User: Which surface of the target does this nanobody cover? The target is an antibiotic biosynthesis monooxygenase family protein from Alicyclobacillus.

Target sequence: MKAVYARVIKVVLGAETGWEAQRIVDVLASVQRKFAGFINVKLLADYENGDYVSISFWETKENAMAAYQSIRNQLKQMIGDSFQWEPSVEYFEVYTPKEISLDSNET

Starting nanobody: EVQLVESGGGLVQAGGSLRLSCAASGSTFNAIEIGWYRQAPGKQRVVVASILSSGTTYYSNSVKGRFTISRDNAKNTVYLQMNSLKPEDTAVYYCWLLSDDGRGYWGQGTQVTVSS

Model: It covers a mostly helical face: the target's stretch from W19 to K34, with F35 just beyond, and a second helical patch bearing Q74 and Q77. Charged side chains such as R23 and D26 lie beside hydrophobic V27 and V31. Numbering runs sequentially along each chain, with no antibody scheme. Every structure and effect here is computed, and none comes from a binding measurement.

User: What does the nanobody mutant I32Y/G104L do?

Model: Predicted binding is about unchanged, so the starting design remains the incumbent. In CDR1, I32 rests against the target's V27, S30 and V31; tyrosine gives up V27 and hydrogen-bonds to K34. In CDR3, leucine reaches target Q77, where glycine only grazed Q74. Lost contacts with target R23, including hydrogen bonds from binder Y37 and S50, may offset these gains.

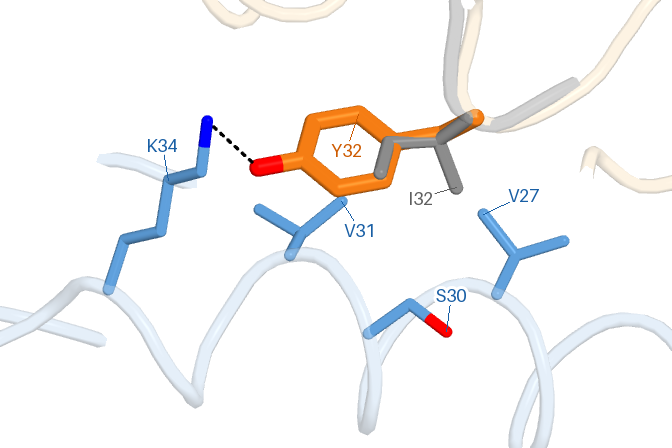
I32Y beside target V27, S30, V31 and K34, with the old side chain gray, the new one orange and target residues blue. Dashes in these pictures mark polar contacts in a single prediction; the discussion ignores those that don't recur across predictions.

User: And I32L/D100W?

Model: This mutant is predicted to bind about as tightly as the incumbent, which stays. Leucine keeps the target's V27 and S30 but loses V31. In CDR3, tryptophan replaces D100's salt bridge to target K34 with packing against S30 and K34, so the bridge appears replaceable.

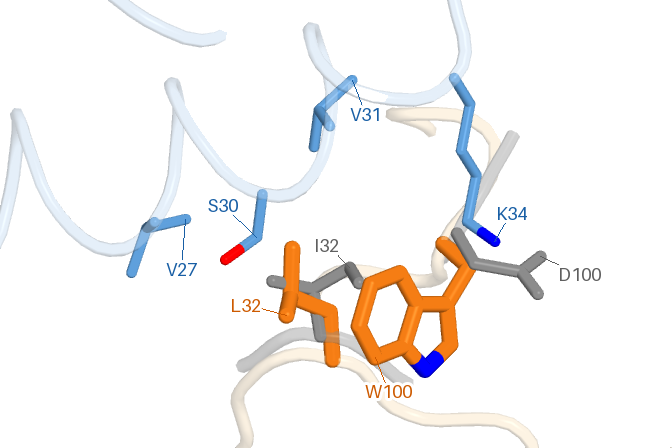
I32L/D100W with target V27, S30, V31 and K34.

User: What about D100G/G102R?

Model: Again the prediction hardly moves, and neither mutation is kept. Glycine removes the salt bridge to target K34. Arginine lays its long chain against target V31 and F35, but the backbone hydrogen bond from G102 to target Q74 disappears. Gains and losses may cancel.

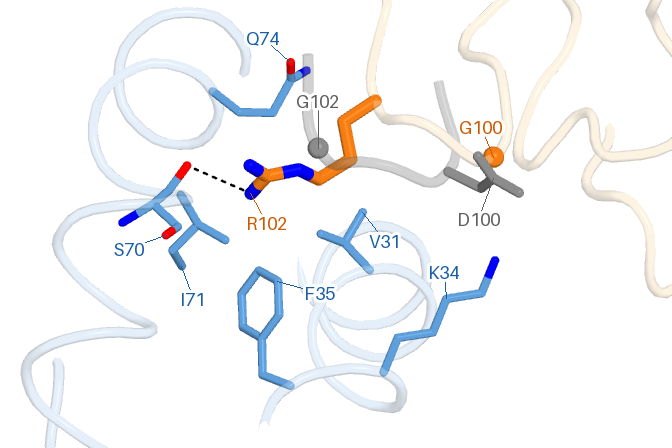
D100G/G102R near target V31, K34, F35 and Q74.

User: How does Y58N/G104N fare?

Model: It is predicted to bind much more weakly and is dropped. No reliable complex emerges, so its contacts are unknown. In CDR2, Y58 lies against the target's R23 and D26 and hydrogen-bonds to D26. Short asparagine probably cannot do both jobs, though G104N could also contribute.

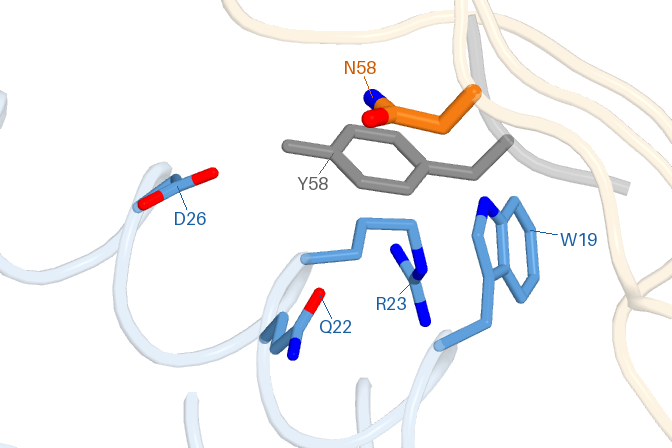
Y58N with target W19, Q22, R23 and D26.

User: What happens with G102Y/G104Q?

Model: Predicted binding stays level, and the incumbent holds. Tyrosine covers target V31 and F35 and hydrogen-bonds to the V31 backbone, replacing glycine's bond to Q74. Glutamine hydrogen-bonds to target Q77. However, binder W96 and W106 leave Q77, and I32 leaves target V27, which may cancel the benefit.

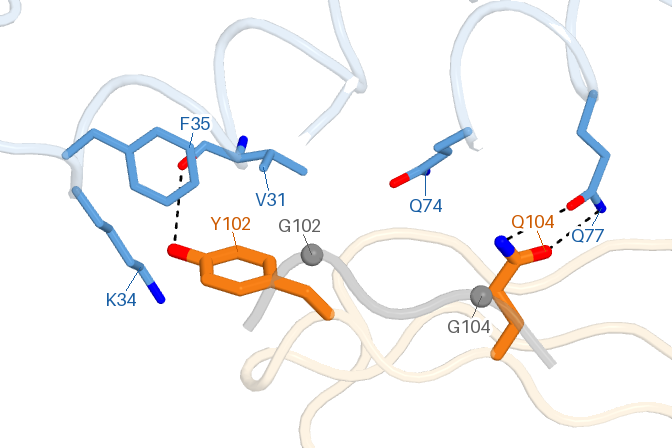
G102Y/G104Q with target V31, K34, F35, Q74 and Q77.

User: And G104M/Y105F?

Model: This mutant is predicted to bind more tightly and becomes the incumbent, carrying both mutations forward. The contacts do not explain why. Methionine only brushes target Q77, much as glycine brushed Q74, and neither aromatic at 105 makes lasting contact. Binder Y37 and S50 even lose their hydrogen bonds to target R23, and I32 loses V27.

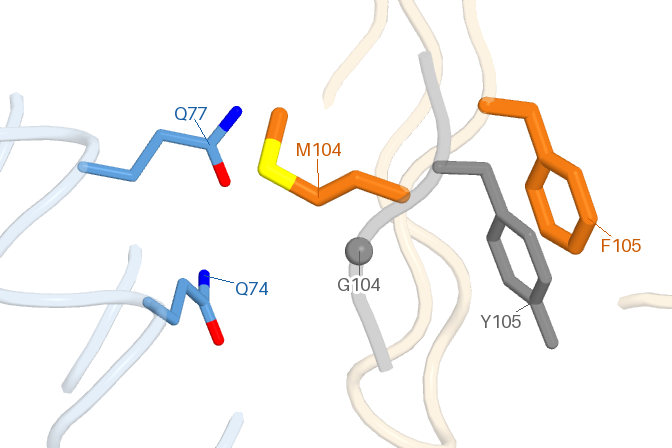
G104M/Y105F near target Q74 and Q77.

User: From there, what does E33N/S50A do?

Model: Much weaker binding is predicted, with no trustworthy placement of the nanobody, so it is discarded. E33 in CDR1 forms a salt bridge with target R23 and lies against V27, while S50 in CDR2 now only skims R23. Shorter, neutral asparagine cannot supply that charge pairing, a plausible cause that cannot be separated from S50A.

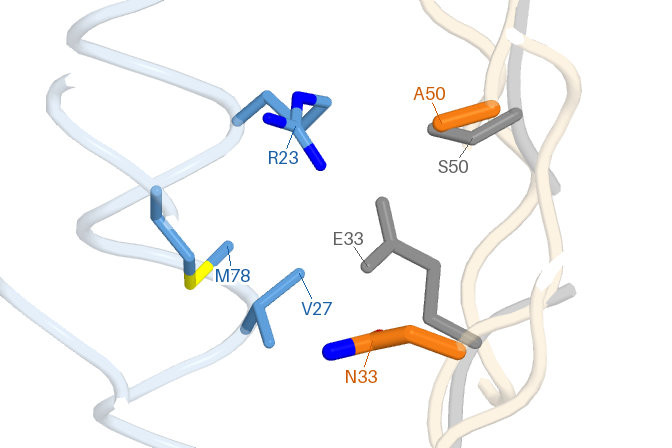
E33N/S50A laid onto the earlier design's pose, with target R23, V27 and M78.

User: What about S50N/Y58W?

Model: The pair is predicted to bind far more weakly and is not kept. Its pose is too uncertain to yield contacts. Both positions face target R23, where larger side chains might crowd each other, and tryptophan lacks the tyrosine hydroxyl suited to bonding with target D26.

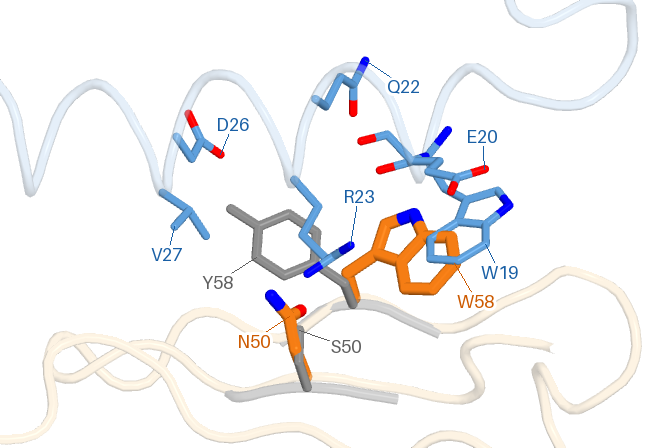
S50N/Y58W laid onto the earlier design's pose, near target W19, Q22, R23 and D26.

User: How does G102I/R103E compare?

Model: It is predicted to bind more tightly, and both mutations join the incumbent. G102 was only grazing target Q74. Isoleucine nestles against the target's V31, K34, F35 and Q74, with a backbone hydrogen bond to Q74. Binder I32 also gains K34, while L98 loses Q74. Filling this partly hydrophobic patch plausibly helps, but R103E could matter too: it reverses a charge, although neither residue contacts the target consistently.

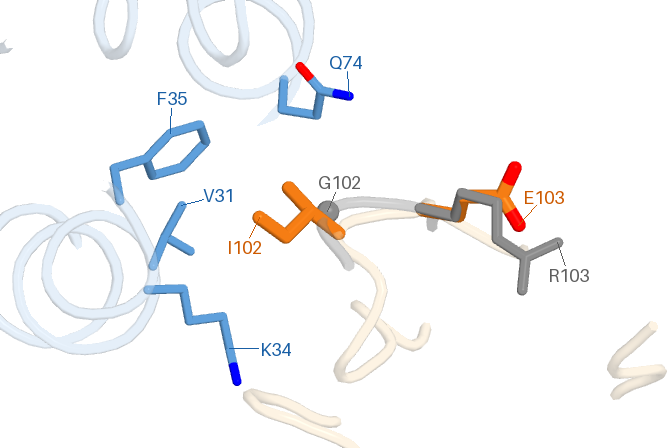
G102I/R103E with target V31, K34, F35 and Q74.

User: And E33Q/I102F?

Model: The prediction is for much weaker binding, without a dependable pose, and the incumbent stands. Glutamine has nearly glutamate's shape but no charge to pair with target R23. Phenylalanine might also disturb the fit isoleucine has around target V31 and F35, though tyrosine at 102 is tolerated in an earlier mutant.

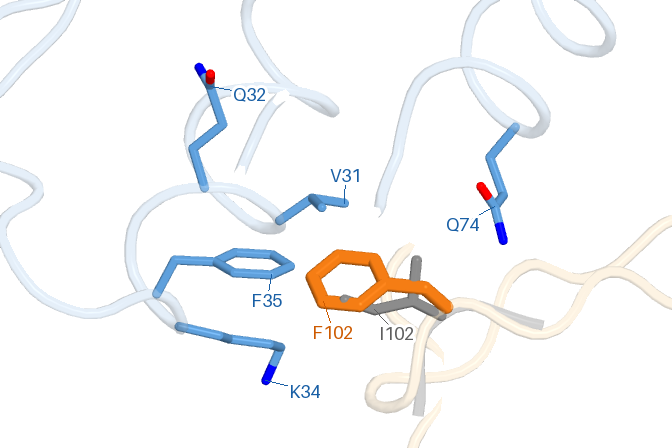
I102F laid onto the earlier design's pose, with target V31, K34, F35 and Q74.

User: What does S50T/L98V do?

Model: This mutant is set aside, as it is predicted to bind far more weakly. Threonine turns serine's glancing contact with target R23 into a hydrogen bond, and binder Y37 regains its own. In CDR3, leucine skims target V27 and V31, valine only V27. Binder I32 and I102 lose target K34, and W106 loses Q77, suggesting a shifted fit that the new bonds do not repay.

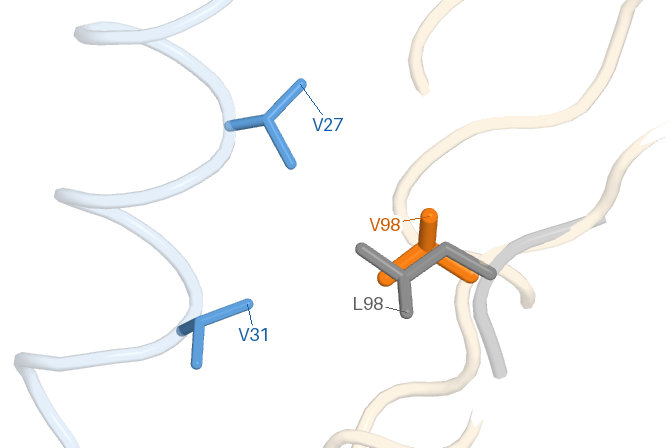
L98V beside target V27 and V31.

User: What about S50N/Y58F?

Model: Predicted binding is much weaker, so neither mutation stays. Asparagine presses more closely against target R23 than serine does. Phenylalanine keeps the ring contacts with target R23 and D26 and adds Q22 but, lacking a hydroxyl, loses the D26 hydrogen bond. That loss may matter, though S50N is an equally plausible cause.

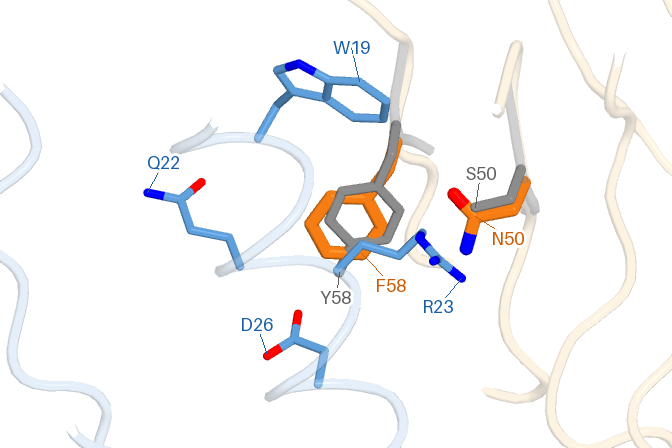
S50N/Y58F with target W19, Q22, R23 and D26.

User: And Y59W/I102L?

Model: It is predicted to bind more weakly and is not adopted. Position 59 in CDR2 only brushes target W19 with either ring. Leucine retains target V31, F35 and the backbone bond to Q74, but stops packing against K34 and Q74. Its different branching may fit less well, although Y59W could share the cost.

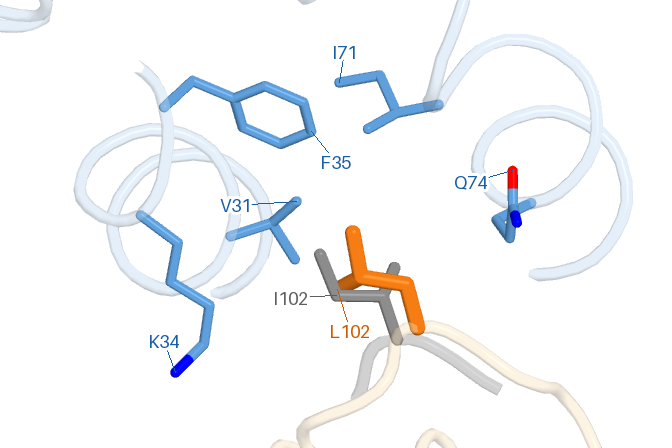
I102L near target V31, K34, F35 and Q74.

User: How does L52F/Y59M fare?

Model: Weaker binding is predicted, leaving the incumbent in place. In CDR2, leucine skims target D26 and V27, whereas phenylalanine sits firmly against both and R23. Meanwhile binder I32 loses target V31 and E33 loses V27, so the ring may displace its neighbours. Methionine, like tyrosine, hardly reaches target W19.

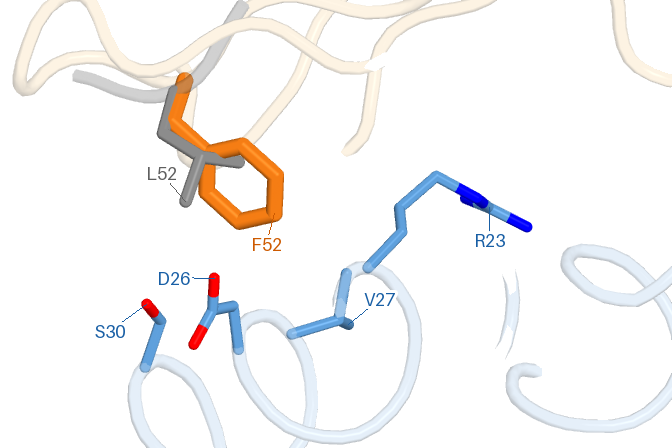
L52F with target R23, D26, V27 and S30.

User: What happens with S50N/Y59R?

Model: The mutant is predicted to bind much more weakly and is dropped. Asparagine again moves up against target R23, and arginine remains marginal to target W19. Binder Y37 gains a hydrogen bond to R23 and L52 settles against target D26 and V27, while W106 loses Q77. These contacts do not account for so large a drop.

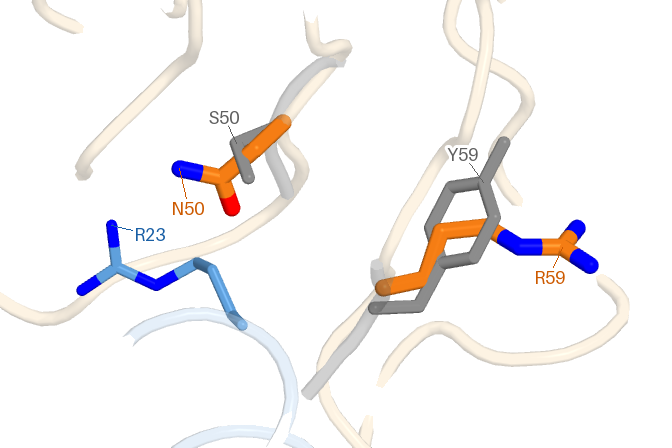
S50N/Y59R with target R23.

User: And T28I/I102V?

Model: Predicted binding is essentially the same, so the incumbent keeps T28 and I102. Position 28 in CDR1 has no lasting target contact either way. Valine loses target K34 and F35 but retains V31 and Q74, including the backbone bond. Branching close to the backbone, which it shares with isoleucine, may suit this spot.

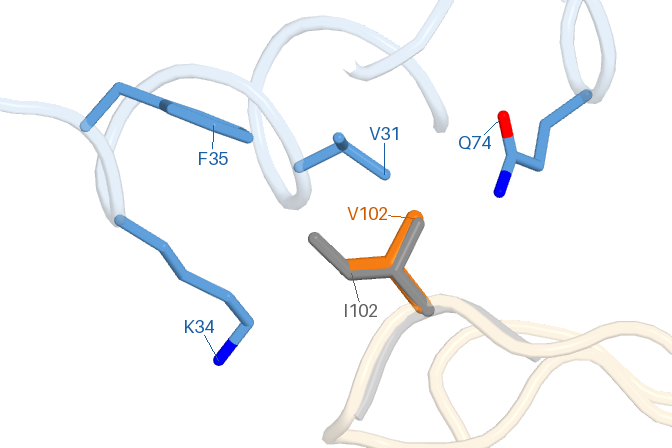
I102V with target V31, K34, F35 and Q74.

User: What about S50N/I102L?

Model: It is predicted to bind far more weakly, and the incumbent stays. Asparagine now lies against target R23 and hydrogen-bonds to it, while binder Y37 bonds to R23 and the target's M78 backbone. Leucine again gives up packing against target K34 and Q74. The drop exceeds that for Y59W/I102L, which casts suspicion on S50N despite the added bonds.

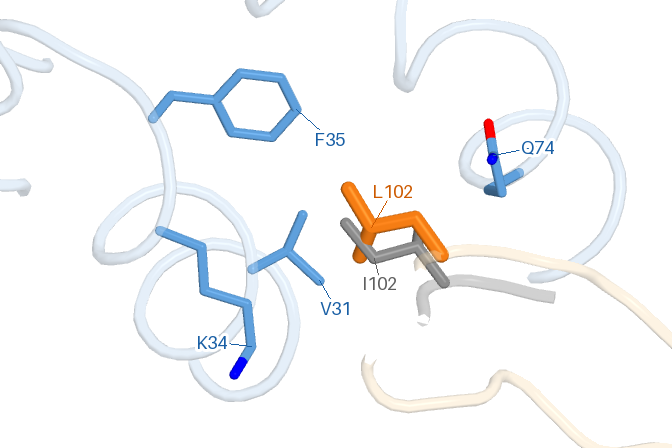
I102L beside target V31, K34, F35 and Q74.

User: And Y59V/L98F?

Model: The pair is predicted to bind more weakly and is not retained. Valine, like tyrosine, only grazes target W19. Phenylalanine turns leucine's light touch into firm contact with the target's V27, V31, Q74 and M78, yet binder I32 and I102 both lose K34. The ring may shift the loops, or losing Y59 may carry its own cost.

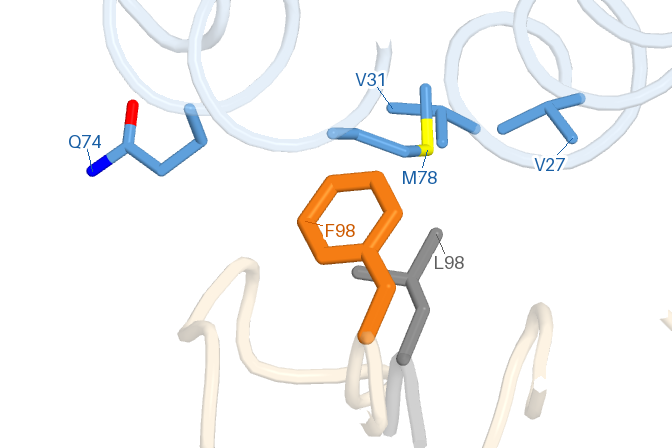
L98F with target V27, V31, Q74 and M78.

User: Which design comes out best overall?

Model: The one carrying G102I/R103E/G104M/Y105F, all in CDR3. It is predicted to bind much more tightly than the start, with moderate confidence in the modelled interface.

Final nanobody: EVQLVESGGGLVQAGGSLRLSCAASGSTFNAIEIGWYRQAPGKQRVVVASILSSGTTYYSNSVKGRFTISRDNAKNTVYLQMNSLKPEDTAVYYCWLLSDDIEMFWGQGTQVTVSS

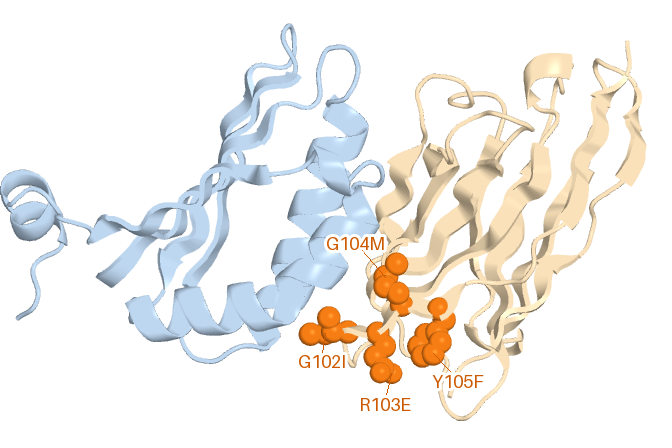
The final complex, with the target pale blue, the binder pale orange and side chains that differ from the start as orange spheres.

User: What does this target want from a binder?

Model: Every mutant changes a pair of residues, so single-position lessons are inferences. Around the target's R23 and D26, the predictions favor glutamate at binder position 33 for the salt bridge, tyrosine at 58 for its ring and hydroxyl, and serine at 50. Every mutant altering any of these is predicted to bind much more weakly.

At the target's V31, K34, F35 and Q74, they favor a branched hydrophobic residue at 102, isoleucine or valine, with its backbone bonded to Q74. E103, M104 and F105 accompany the predicted gains without a clear contact role. Binder V47 and S60 cover target W19 and W106 meets Q77, though none is varied, while positions 32 and 100 appear tolerant.

The predictions argue against neutralizing E33 or replacing S50 or Y58 and, more tentatively, against replacing Y59 or L98, leucine at 102 and phenylalanine at 52. Extra contacts are no guarantee: mutants that add hydrogen bonds to target R23 are still predicted to bind much more weakly.